Mutational analysis of a minibinder against an archaeal PadR protein

The binder covers a surface where helices, a loop and strands meet on its target, the transcription regulator PadR N-terminal domain-containing protein from a Heimdallarchaeota archaeon. Every structure and binding outcome here comes from a model, not from measurement.

Target sequence: MDELEDQYSKWKGQLNRGLIEFVTLLLLRKERHGYDILQLIRANIPVAEEIADGPIYALLSRLKHRGFLSSKLLQKQGKNRRYFSLTSSGVNLLQKMLQDWEIITSAIGEFQDISES

Starting sequence of the 77-residue binder: MRERVVAFAREHGLDPDEDAEVARYVNMTEEAARNGDPDAFIIALFDLIRLLPGNPIPEDLWNATQEFLMEVVPEIN

The two are predicted to dock like this:
Amino acid sequence: MDELEDQYSKWKGQLNRGLIEFVTLLLLRKERHGYDILQLIRANIPVAEEIADGPIYALLSRLKHRGFLSSKLLQKQGKNRRYFSLTSSGVNLLQKMLQDWEIITSAIGEFQDISES
Amino acid sequence: MRERVVAFAREHGLDPDEDAEVARYVNMTEEAARNGDPDAFIIALFDLIRLLPGNPIPEDLWNATQEFLMEVVPEIN
Repeated sequence: MDELEDQYSKWKGQLNRGLIEFVTLLLLRKERHGYDILQLIRANIPVAEEIADGPIYALLSRLKHRGFLSSKLLQKQGKNRRYFSLTSSGVNLLQKMLQDWEIITSAIGEFQDISES
Repeated sequence: MRERVVAFAREHGLDPDEDAEVARYVNMTEEAARNGDPDAFIIALFDLIRLLPGNPIPEDLWNATQEFLMEVVPEIN
């Protein structure tokens, strides 16, 4: 029915796929339990507040399989929790993403200026 | 692989022989495994687990699901 809301929802979906991977790597500069990553993303990224458990774990599993993450089982407060962290390859991937993010944000600012000129 | 998913589901009170929606998600995990699609398998398994009460999924259930997936996902081609 509402064309604006439908088009906006589609755009958000596309944006979130890449953004969530980038943010997950950012969060994993510190060793974290996957459940906490999900909660942090939902709480701090409004466009991603409805992200489901499955997609988050699938992302973690894929990044680990490709050698960008490692995991270990740690006992914390009487509970066993699986923690993820970046490998050296994961750190390198994140650094490339951070560099590109800088370029993207600068370019967006330039495009806004062009439209006003 | 189907038998392992069914066994895991039954440990948590989900029986595909008694619930068509449980059967549907079990079938989706089986298809994903047959297709060599670990992402689809993981997503279907979490959708299966979400049939249980509790929103968000309780951490203990998340942990059990995660350890099951750590065991079986490497076997998906």

Helix 3 of the binder lies along the target's helical stretch from Asp53 to Arg62. Helix 4 runs past the target's His33, Tyr35 and Tyr57 and reaches the strand residues Lys79, Arg81 and Arg82. Each step mutates the parent sequence, meaning the best design so far, and is compared with it.

Step 1. In the computational screen, Pro58Leu is predicted to weaken binding greatly. The binder's Pro58, at the start of helix 4, only grazes target Tyr35, yet the variant cannot be placed confidently on the target. So light a contact does not explain the loss; proline may instead help shape the entry into the helix. The parent sequence is kept.

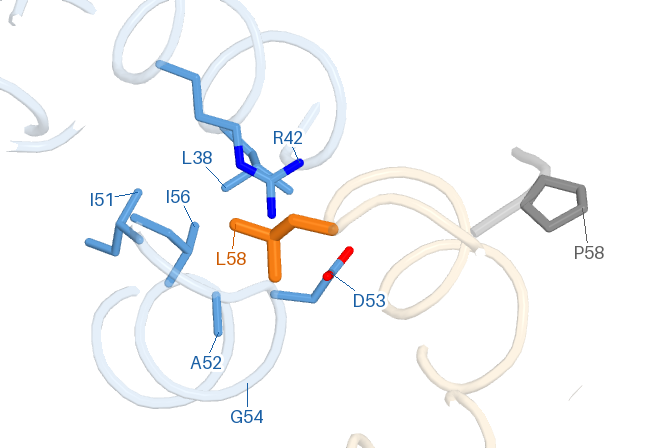
Pro58Leu, laid onto the earlier design's pose, near target Leu38, Asp53 and Ile56, with the old side chain gray, the new one orange and target residues blue. These views use one predicted model apiece and draw its polar contacts as dashes; some don't hold up in repeat predictions, and the text doesn't count them.

Step 2. In mutant Asn63Asp, predicted target binding is enhanced. This helix 4 residue keeps its hydrogen bond to target His33 and adds a salt bridge to Arg81, while the binder's Trp62 takes over a contact with His33 from Glu59. Aspartate is nearly the same shape as asparagine, so the gain probably comes from placing negative charge beside a basic strand. The mutation is carried forward.

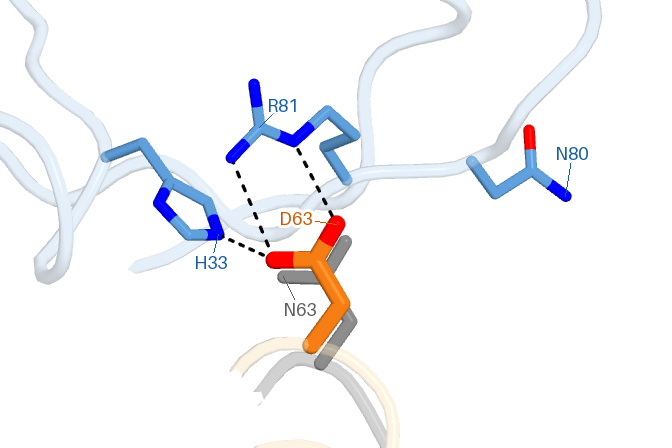
Asn63Asp with target His33, Asn80 and Arg81.

Step 3. In simulations of the complex, the Trp62Phe+Gln66Asp variant is predicted to bind more favorably than the parent sequence. On helix 4, the smaller ring of Phe62 still meets target His33, Gly34, Tyr35 and Tyr57, but trades Asp53 for the nonpolar Leu38. Gln66 simply rested against target Tyr57 and Arg82, whereas Asp66 accepts a hydrogen bond from the tyrosine and pairs with the arginine, which the binder's Glu67 releases. Either mutation could supply the gain, and both are carried forward.

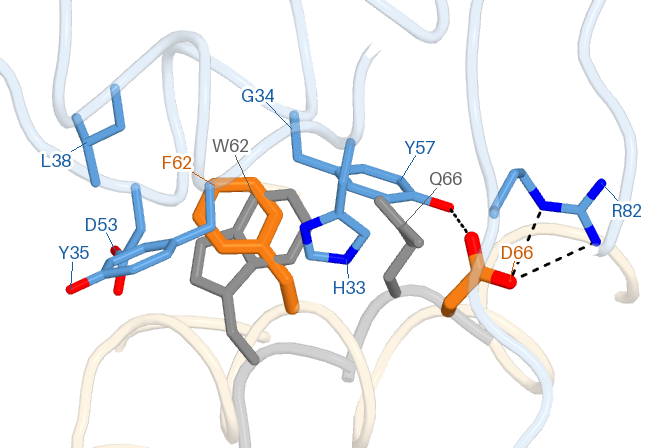
Trp62Phe+Gln66Asp with target His33, Tyr35, Leu38, Tyr57 and Arg82.

Step 4. Phe46His is predicted to weaken binding severely. The binder's Phe46, on helix 3, lies against target Asp53, Gly54 and Tyr57, and with histidine no reliable complex emerges. Glycine leaves a flat patch on a helix, which a smaller, more polar ring probably covers poorly. The mutation is dropped.

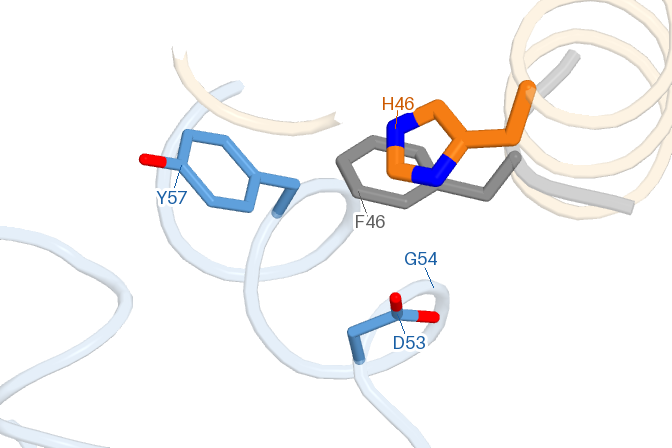
Phe46His with target Asp53, Gly54 and Tyr57.

Step 5. For mutant Ile42Trp+Asp66Met+Met70Gln, computed binding is greatly diminished, and the binder's placement becomes uncertain. In the parent sequence, Ile42 on helix 3 contacts target Tyr57 and Ala58, while Asp66 and Met70 engage Arg82. Tryptophan may crowd its site, and methionine cannot replace the aspartate's salt bridge, but the effects cannot be separated. None is retained.

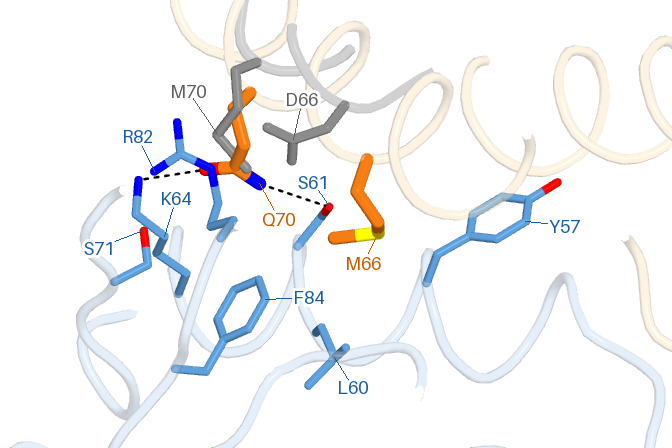
Asp66Met+Met70Gln with target Tyr57, Lys64 and Arg82.

Step 6. In simulations, the Asp66Thr variant is predicted to bind far less favorably than the parent sequence. Threonine still touches target Tyr57 and Arg82, but makes neither the hydrogen bond nor the salt bridge, and the binder's Phe62 loses contact with Tyr57. The binder's Glu67 pairs with Arg82 again without rescuing the result. This single mutation suggests that the carboxylate is valuable specifically at position 66, and Asp66 stays.

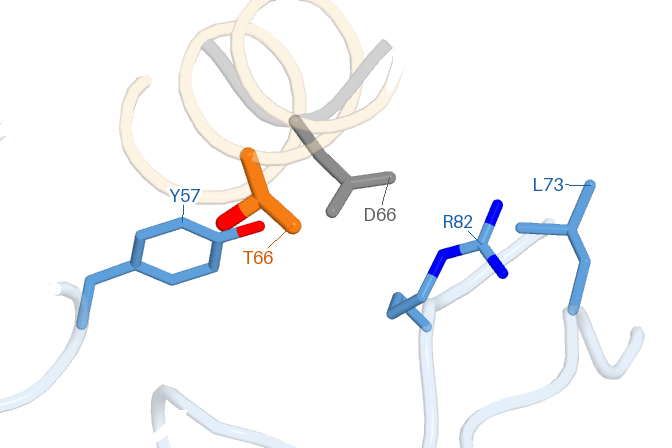
Asp66Thr with target Tyr57, Leu73 and Arg82.

Step 7. The screen predicts that Phe62Ile weakens binding sharply. Isoleucine reaches target Tyr35 and Tyr57 but no longer His33, Gly34 or Leu38, and the binder's Asp66 and Leu69 lose their hydrogen bond and packing, respectively, with Tyr57. Hydrophobicity alone seems insufficient: a broad ring spans this site as a short, branched side chain does not. Phe62 is kept.

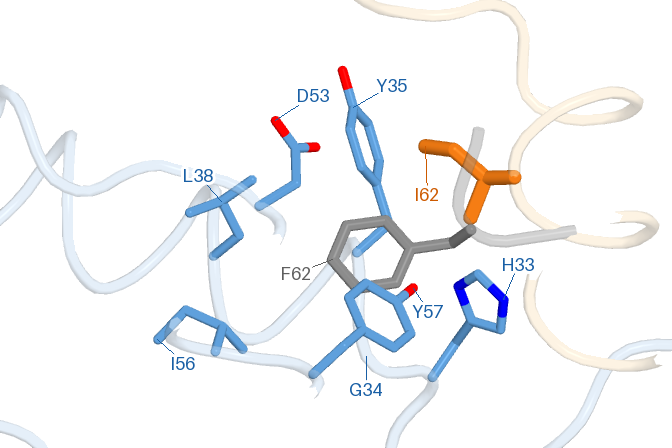
Phe62Ile with target His33, Gly34, Tyr35, Leu38 and Tyr57.

Step 8. In mutant Phe62Glu+Leu69Asp, modelled binding is strongly diminished, and no dependable pose is found. Both helix 4 residues previously presented nonpolar surface to target Tyr57. Carboxylates are costly to withdraw from water and probably suit this aromatic patch poorly, though the individual contributions are unknown. The parent sequence stands.

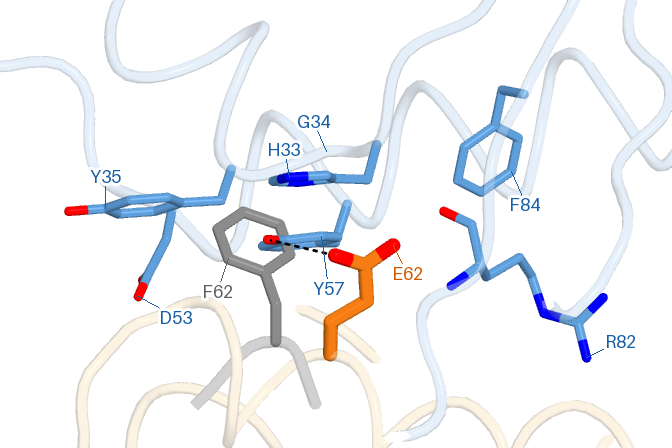
Phe62Glu with target Tyr35, Asp53 and Tyr57.

Step 9. From the simulations, the Glu59Arg+Phe62Leu+Met70Ile variant is expected to bind much less favorably than the parent sequence, and it has no well-defined position on the target. The mutations reverse the charge that paired with target Arg81, remove the ring beside Tyr35 and Tyr57, and shorten the side chain that touched Arg82. Charge repulsion and poorer packing are both plausible causes. All three are discarded.

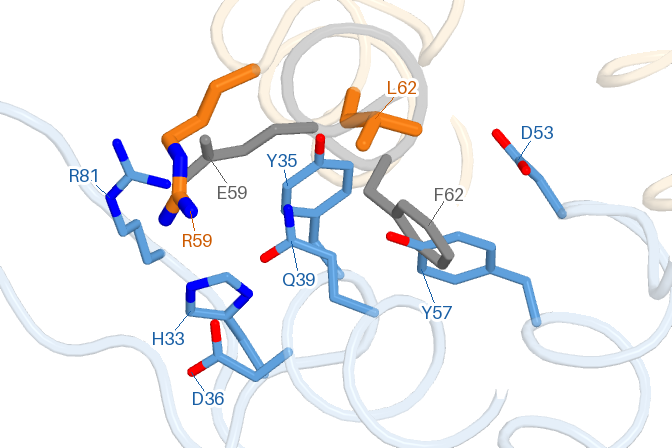
Glu59Arg+Phe62Leu with target Tyr35, Tyr57 and Arg81.

Step 10. Phe46Leu is predicted to weaken binding greatly, leaving the complex without a confident model. Leucine preserves nonpolar character but lacks the flat face that phenylalanine lays over target Asp53, Gly54 and Tyr57. Together with step 4, this suggests that the site needs both ring shape and hydrophobicity. Phe46 remains.

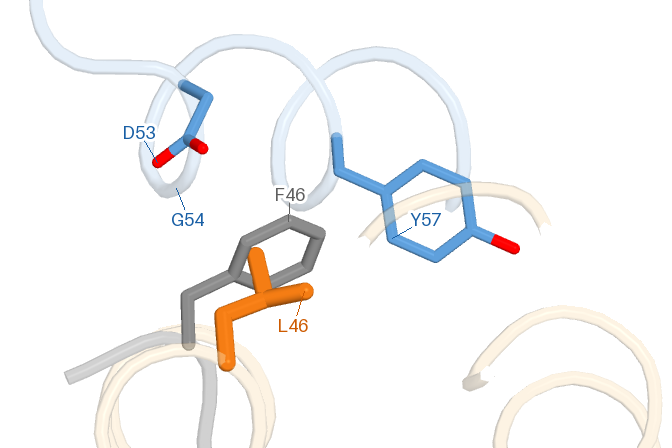
Phe46Leu with target Asp53, Gly54 and Tyr57.

Step 11. In mutant Asp63Glu, predicted binding is approximately preserved. The longer side chain rests against target Arg81, giving up both the salt bridge with it and the hydrogen bond to His33. That this costs so little suggests that negative charge in the area matters more than exact pairing. With no clear gain, the parent sequence is unchanged.

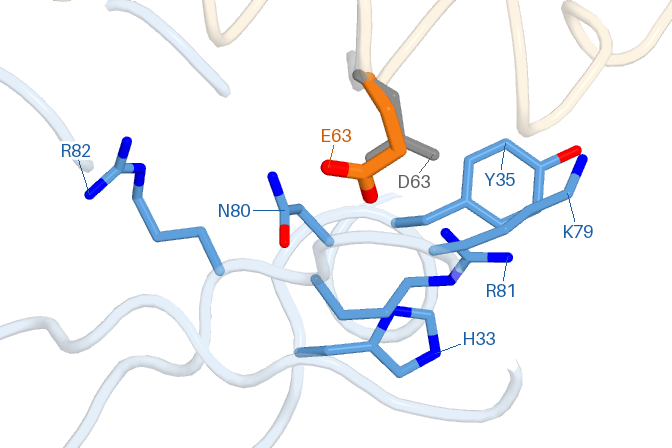
Asp63Glu with target His33, Lys79 and Arg81.

Step 12. In simulations, the Asp63Trp variant is predicted to bind less favorably than the parent sequence. Tryptophan spreads over target His33, Tyr35, Arg81 and Arg82, but forfeits the aspartate's hydrogen bond and salt bridge. Broader contact apparently does not repay the lost charge, consistent with both acids outperforming asparagine and tryptophan here. Asp63 is retained.

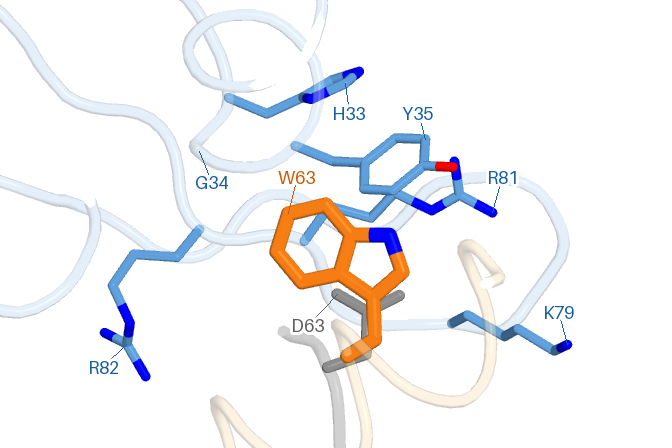
Asp63Trp with target His33, Tyr35, Arg81 and Arg82.

Step 13. The screen predicts that Phe46Trp+Val73Glu weakens binding substantially. Trp46 touches the same target residues as phenylalanine, and Glu73 on helix 4 turns a faint contact with target Ser61 into a hydrogen bond. Nearby, the binder's Asp39 loses contact with target Ala58, and Ile43 moves from Pro55 to Ala58. The larger ring may displace helix 3, but the contacts do not clearly explain the loss. Neither mutation is kept.

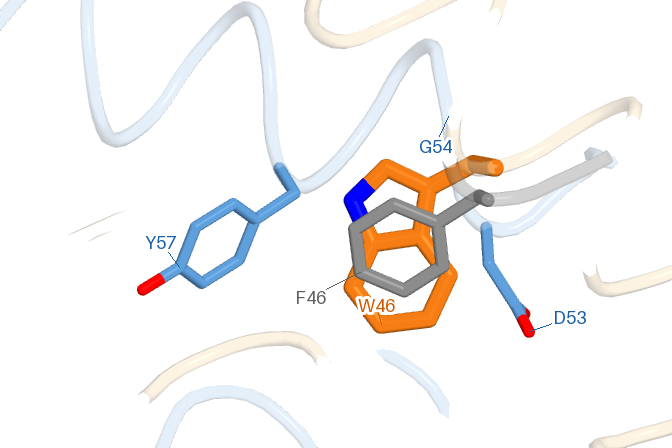
Phe46Trp with target Asp53, Gly54 and Tyr57.

Step 14. For mutant Pro58Asn+Asp66Met, computed binding is greatly diminished. Asn58, like proline, only brushes target Tyr35. Met66 finds nonpolar partners in target Tyr57, Leu60 and Phe84, but abandons the hydrogen bond to Tyr57 and the salt bridge to Arg82. Steps 1 and 6 show that both positions are sensitive, so either could be responsible. The pair is set aside.

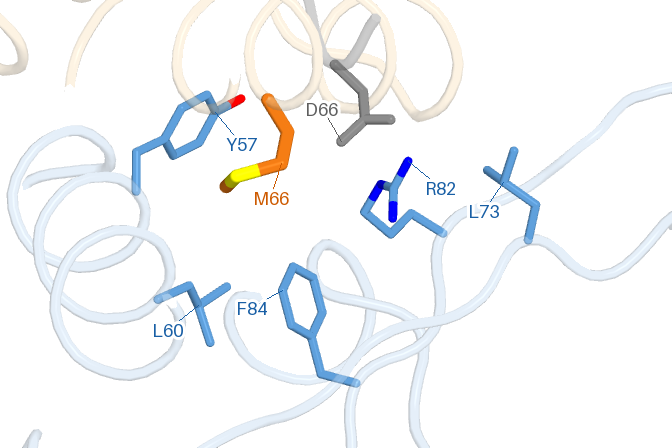
Asp66Met with target Tyr57, Leu60, Arg82 and Phe84.

Step 15. In the modelled complex, the Phe46Leu+Asp66Leu variant is predicted to bind far less favorably than the parent sequence. Leu46 keeps target Gly54 and Tyr57 but loses Asp53, and Leu66 exchanges the aspartate's polar bonds for packing against Tyr57 and Phe84. The binder's Asp39 also loses its salt bridge to target Arg62. Phe46Leu is predicted to be damaging alone, and the new nonpolar contact does not offset it. The parent sequence is kept.

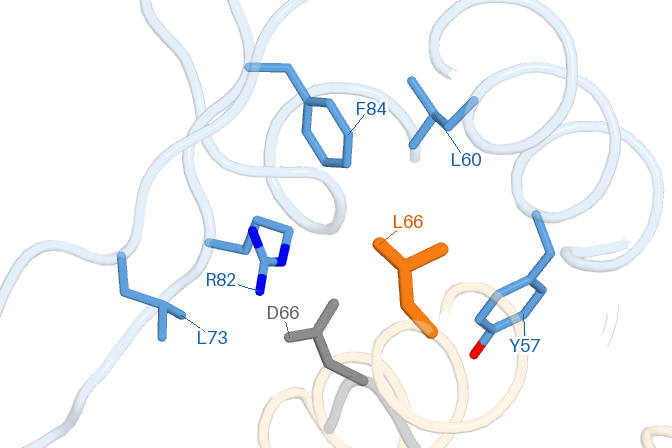
Asp66Leu with target Tyr57, Arg82 and Phe84.

Step 16. Leu52Arg+Ala64Asp+Met70Glu is predicted to strengthen binding. Loop position 52 and helix 4 position 64 make no persistent target contact before or after mutation. Where Met70 merely leaned on target Arg82, Glu70 forms salt bridges with it and with Lys64, and the binder's Asp63 gains one with target Lys79. Better charge matching is a likely explanation, although no variant isolates Glu70. All three mutations are carried forward.

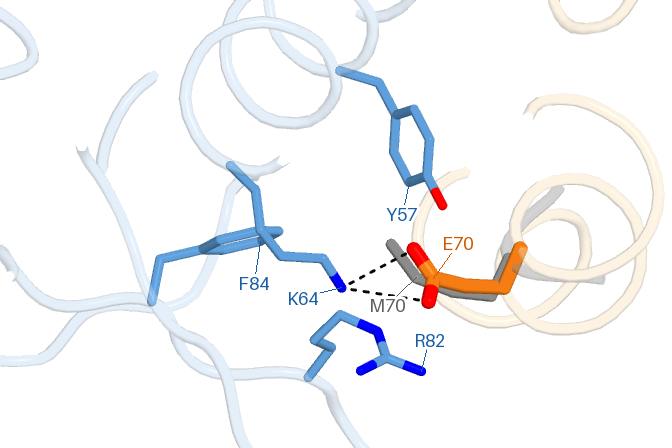
Met70Glu with target Tyr57, Lys64 and Arg82.

Step 17. In mutant Phe46Tyr+Leu61Trp, predicted binding is markedly diminished, and the binder shifts on the target. Tyr46 leaves target Asp53 and Gly54, contacting Tyr57 and Ala58 and hydrogen bonding to Ser61. On helix 4, Trp61 loses leucine's marginal contact with Asp53. The added hydroxyl may favor a different seating, or the bulky tryptophan may disturb the binder itself. Neither is adopted.

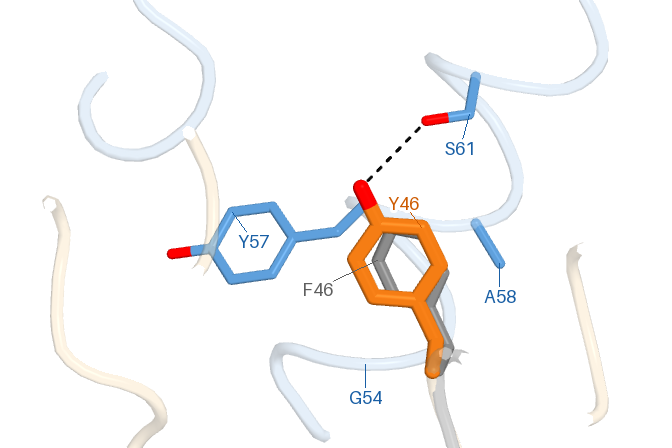
Phe46Tyr with target Gly54, Tyr57, Ala58 and Ser61, with the old binder laid onto the new pose.

The best design is that of step 16, carrying Leu52Arg+Trp62Phe+Asn63Asp+Ala64Asp+Gln66Asp+Met70Glu. Its interface is modelled with confidence, and it is predicted to bind far better than the starting design.

Final sequence: MRERVVAFAREHGLDPDEDAEVARYVNMTEEAARNGDPDAFIIALFDLIRLRPGNPIPEDLFDDTDEFLEEVVPEIN

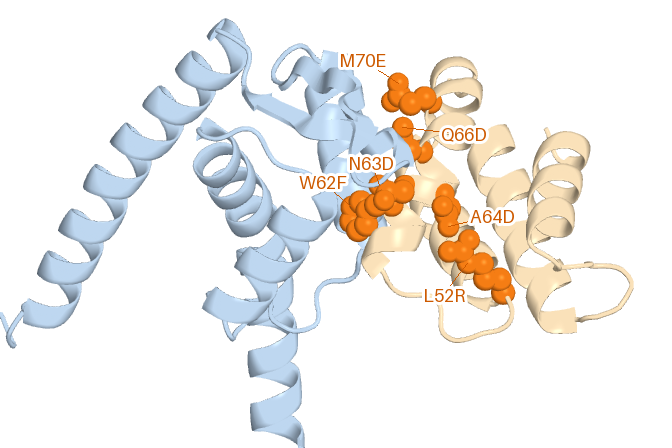
The whole final complex, with the target pale blue, the binder pale orange and the side chains that differ from the start as orange spheres.

For this target, the predictions favor an aromatic center bordered by acidic side chains. Phenylalanine is preferred at binder position 46, over target Gly54 and Tyr57, and at position 62, against target His33, Gly34, Tyr35, Leu38 and Tyr57. Binder Ile42, Ile43 and Leu69 supply the surrounding nonpolar packing, though none is tested alone, and proline is best kept at position 58.

Along helix 4, the models favor aspartate at 66, linking target Tyr57 and Arg82, and aspartate or glutamate at 63, near Arg81. Binder Glu70, introduced with other mutations, pairs with target Lys64 and Arg82, while Glu59 and Asp60 pair with Arg81 and Lys79. On helix 3, Asp39 and Arg50 complement target Arg62 and Asp53. The predictions argue against aliphatic or polar replacements for either phenylalanine, and against trading the acids at 63 and 66 for uncharged side chains, even ones that touch more of the target.